# Side-chain swaps in a minibinder against an FAD/NAD(P)-binding domain-containing protein

The target was an FAD/NAD(P)-binding domain-containing protein from the Terrabacteria group.

Target sequence: MKQTKVDVLIIGAGPAGLAAAIELKKQGINTVRVVERENVAGGVPRHSFHPGYGVRDLKRFISGPKYANTYIKKALSAGVEINTNTTATNWISDYTLQLTSPAGLEAVSAKSIILATGARERSRSNRVVAGKRPAGIYTTGALQQATYLENLSIGSKAVVVGTEHVSFSAIITLAHAGVKCVAVITDKRKHETVPVLPRLLQLWYRFRLIKSAQIIEVLGDKTVTGIRIEIAGRQSVINCDTIVFTGDWIPDHELARKAGFEMDKKYKSPITNSDGQLAKPMIYAVGNLVLPIKAADKCAKDARKIAKVIAKKLK

Starting binder: STEELIRKLYNAGNDVILVFYDLMMSIHEGGDDGDNYEERRIIYRFLARRMLRFIRLMRRLRRQLRRQQ

Folding the sequences together gives this model.
């Protein structure tokens, strides 16, 4: 097994991981290595083709792919080593991780380790929704990949489940794909930040907002034909050929759990102090792993702050 | 062309809604604490610029449609 030492090892090449790496190099840290299990760095923004990225950190209003590419280019220019197709699988010791890649196994020891593994949307199967397994069921990310990267036909009538920030991305993606969003469903009662916002979205996109609804089952055999919901004990059916399950994030916390770090009750994210440090010195968690709902540009900005603290401690 | 203006206007509207949504979420997440104040100022500036672009495209489309009558 190959053995390597670096000053800082970062797990995850999303915006937070890359922003931390860039800042560490800026602060003079000699060897900074970022590993990414996917074949391309950049994280979720890579397939979110609408603008809205980079406001808080770059003071720009750009598409997700352009945002991701900006961070990748900055990291490479700073001398950050980025290893794609590389998965951190186990802890060999407190500061040594086992990596698996096409080149084989590697043990990497670091003075500091940053977990930036992100979060994922809760899939249909993770939500334990009753019914058969017809075609036409997506998460927002899967929908974006199918629409923008694979140029696949999606359907004609969709229901979106969830009212989170990412749910809005799903609605825009459906519109781009020529799919009518007929309804947006949430199990929550009305409690909105701004009263006018739900009406603005409904007027512009022409969908029904259905609140306090519990999903009973997905209808259809080979393909989706509808969704059965329940409101106050009364069931009804919304006809559609596409269902997009959005948000309801699950942090990718496996490495933190394997190390025995404590998870919070709300998001099941690793618990950190105010500097992003986990229960062991010089091991940190950043980004959507810690705050699954937070926007990419905010995560990148916060990760830079944490990287400055790390660099100071290493000097 | 009219079709091109309609598409540009639709995209401009999506941008306004995206920035407005981001502003509302910033207010909701920040509550009463003031550490997000500079963040909201940045988002508000983008909102204003996108609103102006939307209004300008609306005026262009209205002029185009009147010429076709």
């Amino acid at each position: 097994m190959k053995q390597t030492k670096v000053d800082v090892l970062i797990i995850g090449a999303g915006p937070a991981g890359l922003a931390a790496a860039i800042e560490l190099k800026k602060q003079g840290i000699n060897t900074v290595r970022v590993v990414e299990r996917e074949n391309v760095a950049g994280g979720v923004p890579r397939h979110s083709f609408h603008p809205g990225y980079g406001v808080r950190d770059l003071k720009r209003f750009i598409s997700g792919p352009k945002y991701a590419n900006t961070y990748i280019k900055k990291a490479l220019s700073a001398g950050v080593e980025i290893n794609t197709n590389t998965t951190a699988t186990n802890w060999i010791s407190d500061y040594t991780l086992q990596l698996t890649s096409p080149a084989g196994l590697e043990a990497v020891s670091a003075k500091s380790i940053i977990l930036a593994t992100g979060a994922r949307e809760r899939s249909r199967s993770n939500r334990v929704v009753a019914g058969k397994r017809p075609a036409g069921i997506y998460t927002t990310g899967a929908l974006q990949q199918a629409t923008y990267l694979e140029n696949l036909s999606i359907g004609s009538k969709a229901v979106v489940v969830g009212t989170e920030h990412v749910s809005f991305s799903a609605i825009i993606t459906l519109a781009h794909a020529g799919v009518k969003c007929v309804a947006v469903i949430t199990d929550k009662r009305k409690h909105e930040t701004v009263p006018v916002l739900p009406r603005l979205l409904q007027l512009w996109y022409r969908f029904r907002l259905i609140k306090s609804a519990q999903i009973i089952e997905v209808l259809g055999d080979k393909t989706v034909t509808g969704i059965r919901i329940e409101i106050a004990g009364r069931q009804s059916v919304i006809n559609c050929d596409t269902i997009v399950f959005t948000g309801d994030w699950i942090p990718d916390h496996e490495l933190a759990r394997k190390a025995g770090f404590e998870m919070d009750k709300k998001y099941k994210s690793p618990i950190t102090n105010s500097d992003g440090q986990l229960a062991k010195p010089m091991i940190y968690a950043v980004g959507n792993l810690v705050l699954p709902i937070k926007a990419a540009d905010k995560c990148a900005k916060d990760a830079r702050k944490i990287a400055k603290v790390i660099a100071k401690k290493l000097k | 062309s009219t079709e091109e203006l309609i598409r540009k206007l639709y995209n401009a509207g999506n941008d306004v809604i995206l920035v407005f949504y981001d502003l509302m979420m910033s207010i909701h997440e920040g509550g009463d604490d003031g550490d997000n104040y500079e963040e909201r100022r940045i988002i508000y500036r983008f909102l204003a610029r996108r609103m102006l672009r939307f209004i300008r495209l609306m005026r262009r489309l209205r002029r185009q449609l009147r010429r076709q009558q």

All structures and outcomes here were computed predictions, not measurements.

## Trial 1: Y21H+I42V

Y21H+I42V tied in predicted binding with the current lead, the starting design, which was kept. Binder Y21 had hydrogen-bonded to the backbone of target H165. Histidine lost that bond but still touched target H165 and L197 and added F168, while valine at 42 met target V55 as well as K59. The added packing may have offset the lost bond.

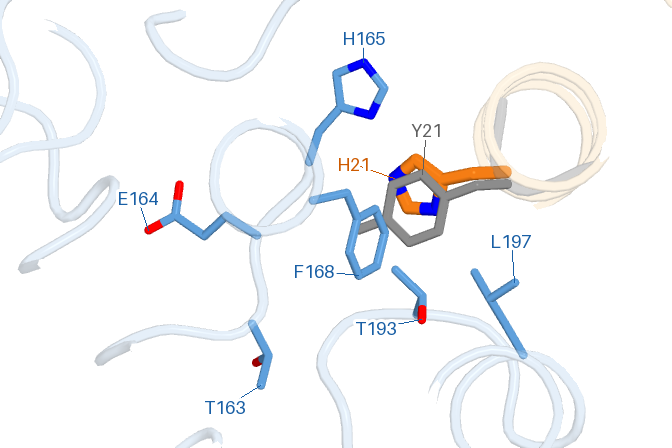
Y21H near target H165, F168 and L197, with the old side chain gray, the new one orange and target residues blue. Dashes in these pictures mark polar contacts in a single prediction; the discussion ignores those that don't recur across predictions.

## Trial 2: L18F+I43M

The computed verdict on L18F+I43M was neutral, and neither swap was kept. On the binder's first helix, L18 had rested against target H50, F168 and I172; phenylalanine traded F168 for H165, suggesting room for another large nonpolar group. Binder position 43, on the second helix, only grazed target V55 and R56 either way.

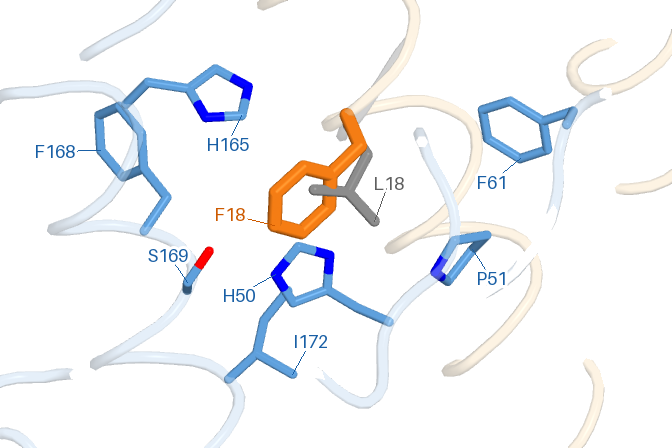
L18F among target H50, H165, F168 and I172.

## Trial 3: E29L+E39D+F54Q

E29L+E39D+F54Q left the binder's modelled hold looser, so the current lead stayed. Shortening binder E39 exchanged salt bridges with target R56 and K298 for one with K59, and glutamine at 54 lost contact with target W204. Leucine at 29 reached target H165 and A295, but binder D15 and V19 left target F61. No single swap could be blamed.

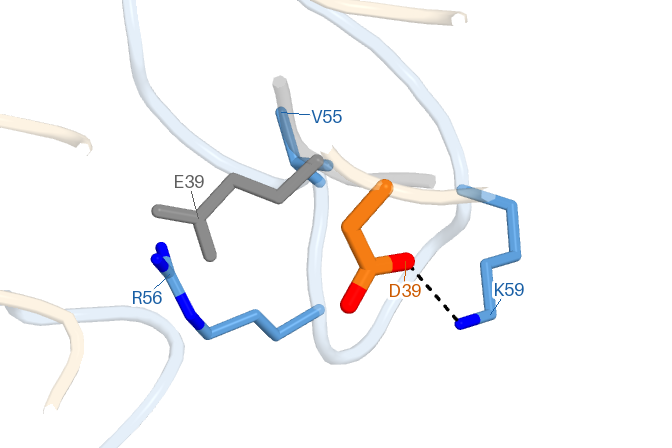
E39D beside target V55, R56 and K59, with the old binder laid onto the new pose.

## Trial 4: G13M+N14L

G13M+N14L was predicted to make a poorer binder than the current lead and was dropped. Methionine at 13 added packing against target W204. Leucine at 14 touched target I172 but could not replace the asparagine's hydrogen bonds to target W204 and Y205. Those bonds may have outweighed the new packing, although binder L18, F20 and F54 also lost contacts.

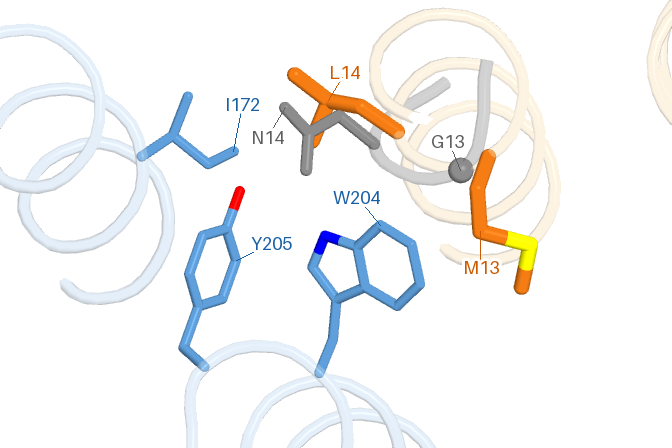
G13M+N14L near target I172, W204 and Y205.

## Trial 5: L18D+H28E+E29R

The L18D+H28E+E29R variant was expected to bind far more weakly than the current lead and was discarded. It could not be placed reliably on the target, so its contacts were unknown. Binder H28 had touched target T193, and binder E29 had skimmed target I293. One plausible cause was the charge replacing binder L18 beside nonpolar target F168 and I172, since burying a carboxylate is costly.

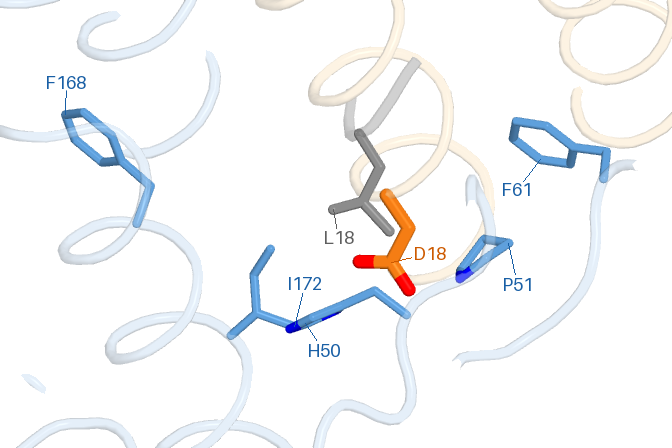
L18D with target H50, F168 and I172.

## Trial 6: D15I+D22N+I43L

D15I+D22N+I43L drew level with the current lead in predicted binding and was not adopted. Binder position 15 moved from target F61 to P51, position 22 stayed peripheral, and leucine at 43 settled against target V55 and F61. Elsewhere, binder D35 gained a salt bridge to target K301 while binder Y21 lost its hydrogen bond, so gains and losses perhaps cancelled.

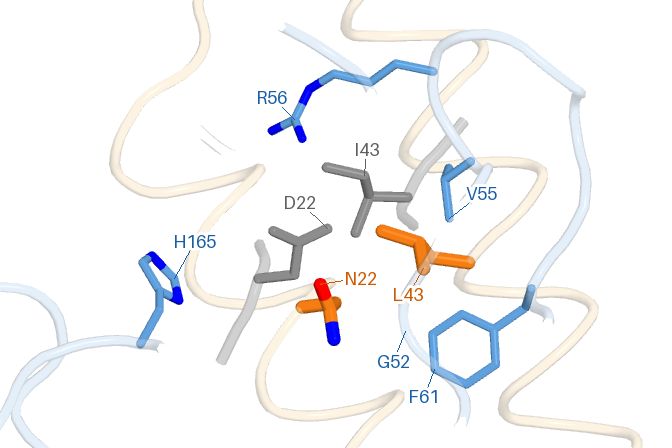
D22N+I43L near target G52, V55, R56 and F61.

## Trial 7: I17T+L18M

For I17T+L18M, the modelled verdict was neutral, leaving the current lead in place. Threonine at 17 kept target W204 but exchanged F168 and Y205 for L201. Methionine at 18 retained target H50 and I172, again suggesting that a sizeable nonpolar side chain sufficed there.

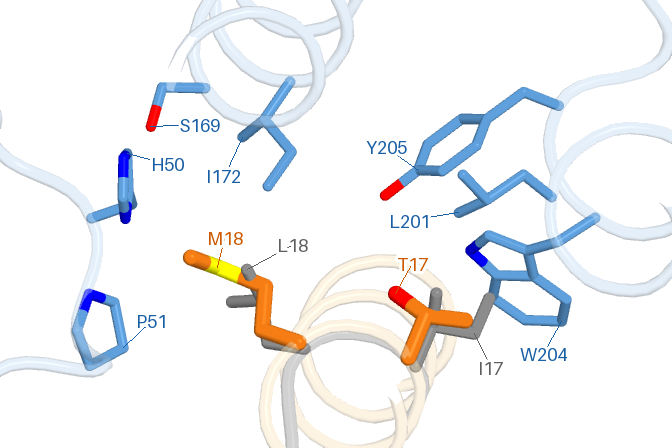
I17T+L18M among target H50, I172, L201 and W204.

## Trial 8: N14K+D22N

N14K+D22N loosened the predicted hold and was set aside. No dependable pose emerged. Because D22N had appeared in a neutral combination earlier, suspicion fell on N14K: a long, charged lysine probably could not reproduce the asparagine's hydrogen bonds to target W204 and Y205.

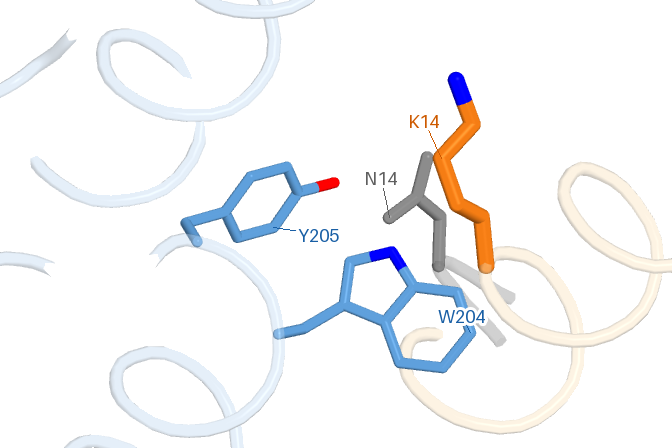
N14K with target W204 and Y205.

## Trial 9: L9D+F20Y

Against the current lead, L9D+F20Y gave a far poorer predicted binder and was rejected. Its position on the target was uncertain. Binder F20 had lain on target V196, L197 and L200, a greasy patch that might not welcome a hydroxyl. Binder L9 had hardly reached target W204, but aspartate there could have destabilized the first helix.

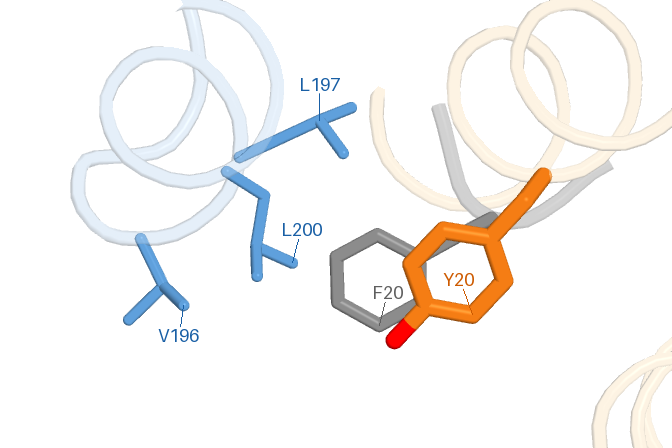
F20Y with target V196, L197 and L200.

## Trial 10: S26T+E29Y

The S26T+E29Y variant was expected to bind more strongly and became the current lead. Threonine at 26 hydrogen-bonded to target R56, which serine had only brushed, and binder E39 gained packing against target K298. Position 29 of the binder remained marginal, shifting from target I293 toward H191 and T193. The new bond offered a likely explanation, though neither swap was tested alone.

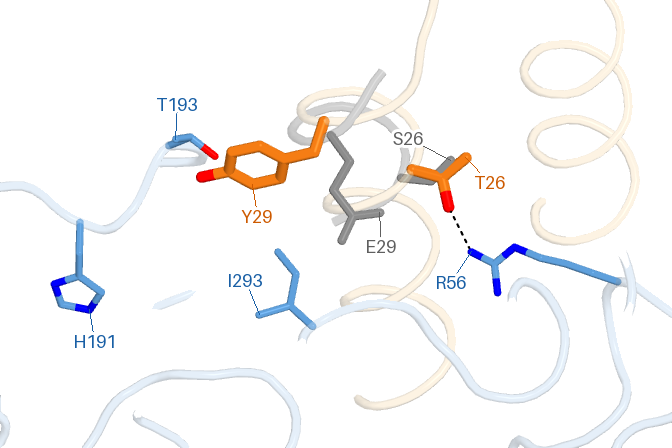
S26T+E29Y near target R56, H191, T193 and I293.

## Trial 11: L18A+I42D

Between L18A+I42D and the current lead, the predicted advantage lay heavily with the lead, which stayed. Alanine at 18 lost target H50 and I172, probably leaving a gap. Aspartate at 42 replaced packing on target V55 and K59 with a salt bridge to K59, while binder E39 lost its bridge to target K298. A new ion pair did not guarantee a gain.

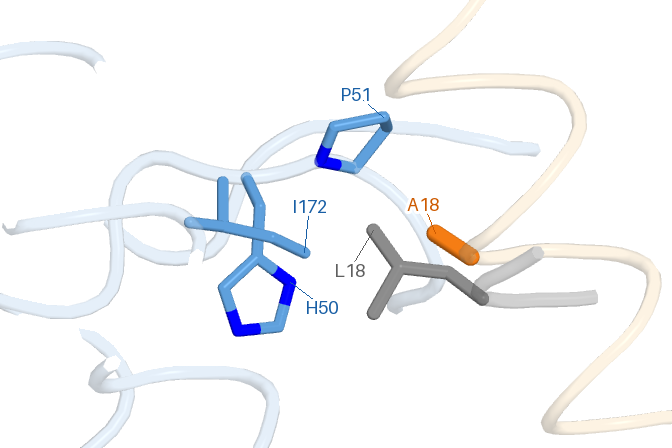
L18A beside target H50, P51 and I172.

## Trial 12: L18A+E39L

The computed verdict on L18A+E39L was a large loss, and both swaps were dropped. Alanine again fell short of target H50 and I172. Leucine at 39 touched target V55 and R56 but forfeited salt bridges to R56, K298 and K301. Two large losses sharing L18A pointed to a need for bulk at 18, although both also disturbed the salt bridges of binder E39.

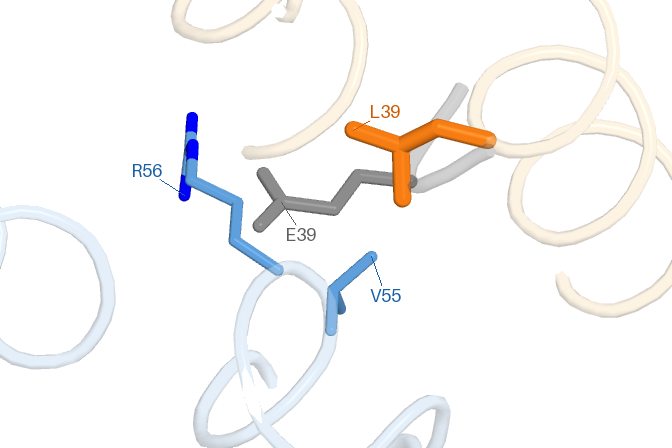
E39L beside target V55 and R56, with the old binder laid onto the new pose.

## Trial 13: I17D+D35V+R50Q

I17D+D35V+R50Q left the modelled hold far looser and was discarded. With no trustworthy pose, only the old contacts offered clues. Binder I17 had leaned on target W204 and Y205, an unpromising setting for a charge. Valine could not keep binder D35's salt bridge to target K305, and binder R50 had touched target F61.

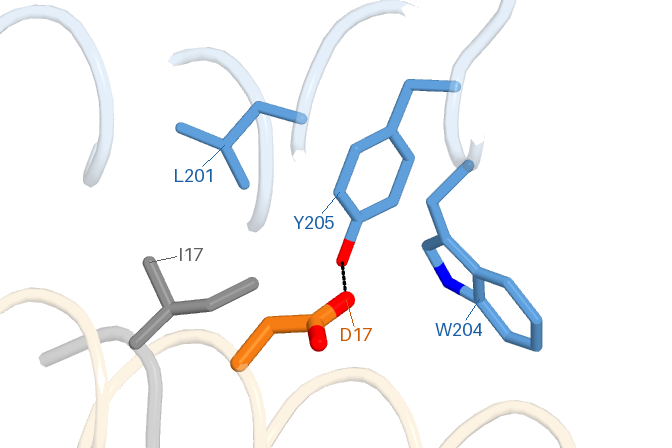
I17D with target L201, W204 and Y205.

## Trial 14: F46H+R50Q

F46H+R50Q was predicted to yield a poorer binder, so the current lead stood. Binder F46 had spanned target V55, K59, R60 and F61, whereas the smaller, more polar histidine reached only V55 and R60. Glutamine at 50 still touched target F61, making F46H the likelier cause.

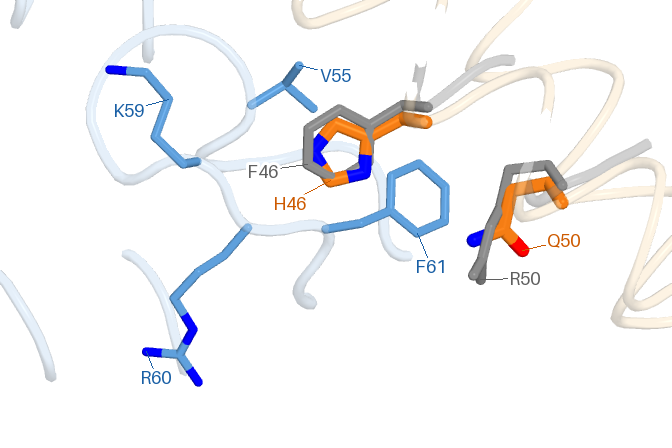
F46H+R50Q against target V55, K59, R60 and F61.

## Trial 15: D35Q+F46I

The D35Q+F46I variant was expected to bind more weakly than the current lead and was not kept. Glutamine at 35 reduced the salt bridge with target K305 to a hydrogen bond, and isoleucine at 46 lost target K59 and R60. Together with the previous trial, this suggested that phenylalanine's broad ring suited this target loop.

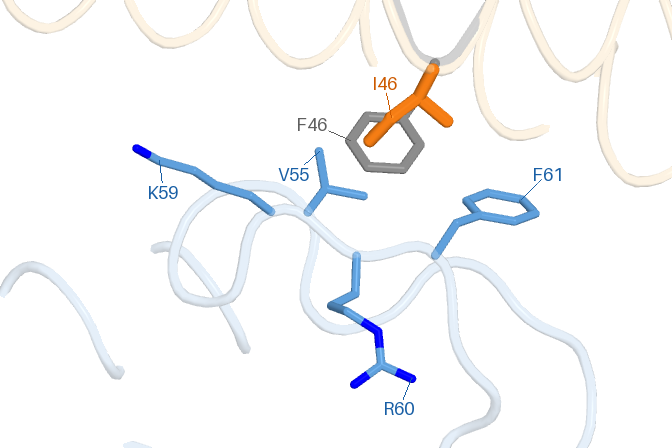
F46I against target V55, K59, R60 and F61.

## Trial 16: V19L+I42T

V19L+I42T had the advantage in predicted binding and became the current lead. Leucine at 19 lay against target F61, as valine had. Threonine at 42 kept target V55 but released K59, which formed a salt bridge with binder E38. That pairing, or a snugger fit of the longer leucine, may have supplied the gain.

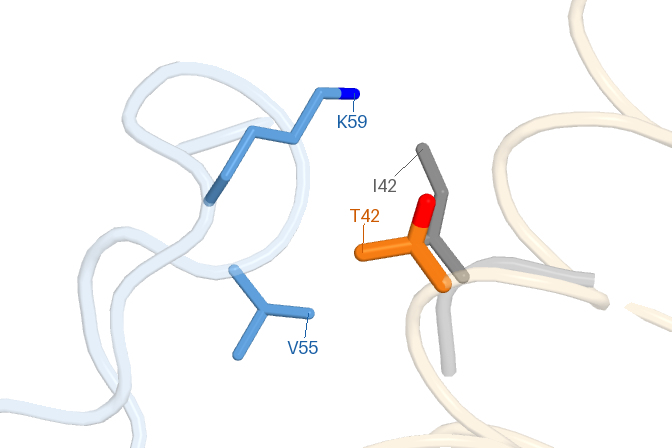
I42T beside target V55 and K59.

## Trial 17: I6R+I17L+M25Y

I6R+I17L+M25Y tightened the predicted hold relative to the current lead and was kept. Binder M25 had made no lasting contact, but tyrosine lay against target I293 and hydrogen-bonded to its backbone. Leucine at 17 kept target W204 while moving from L201 and Y205 to F168 and L200. Binder position 6 had no consistent contact before or after. The new anchor and the repacking were both plausible contributors.

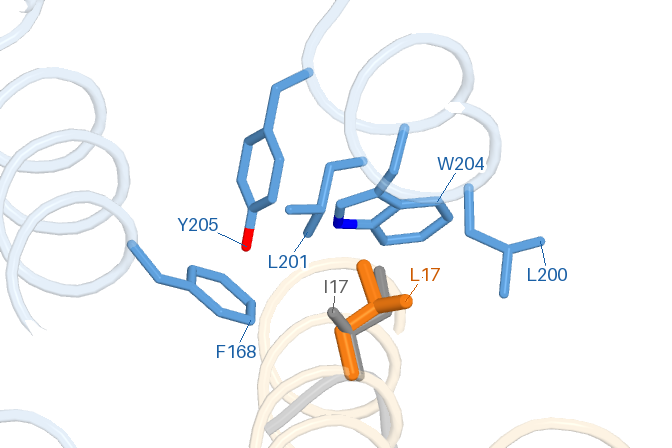
I17L among target F168, L200, L201, W204 and Y205.

## The design carrying I6R+I17L+V19L+M25Y+S26T+E29Y+I42T

The best design combined the swaps of trials 10, 16 and 17. It was predicted to bind far better than the start, with a confidently modelled interface.

Final binder: STEELRRKLYNAGNDVLLLFYDLMYTIHYGGDDGDNYEERRTIYRFLARRMLRFIRLMRRLRRQLRRQQ

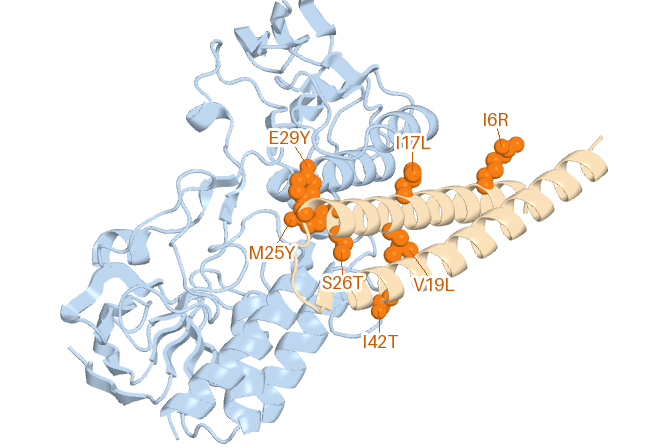
The final complex, with the target pale blue, the binder pale orange and the changed side chains as orange spheres.

On the binder's first helix, the predictions favored sizeable nonpolar side chains at 17 to 20, facing target H50, F61, F168, I172, V196, L200 and W204. Around them, they favored hydrogen-bonding groups: binder N14 to target W204 and Y205, binder T26 to target R56, and binder Y21, Y25 and Y29 to the backbones of target H165, I293 and E192, respectively.

On the second helix, they favored phenylalanine at 46 against the target loop from V55 to F61, and acidic residues at 35 and 39 facing target R56, K298, K301 and K305.

They disfavored designs with aspartate at binder positions 17 or 18, alanine at 18, or the tested replacements for binder N14, E39 and F46. Since every swap was tried alongside others, these preferences for individual positions remained inferences.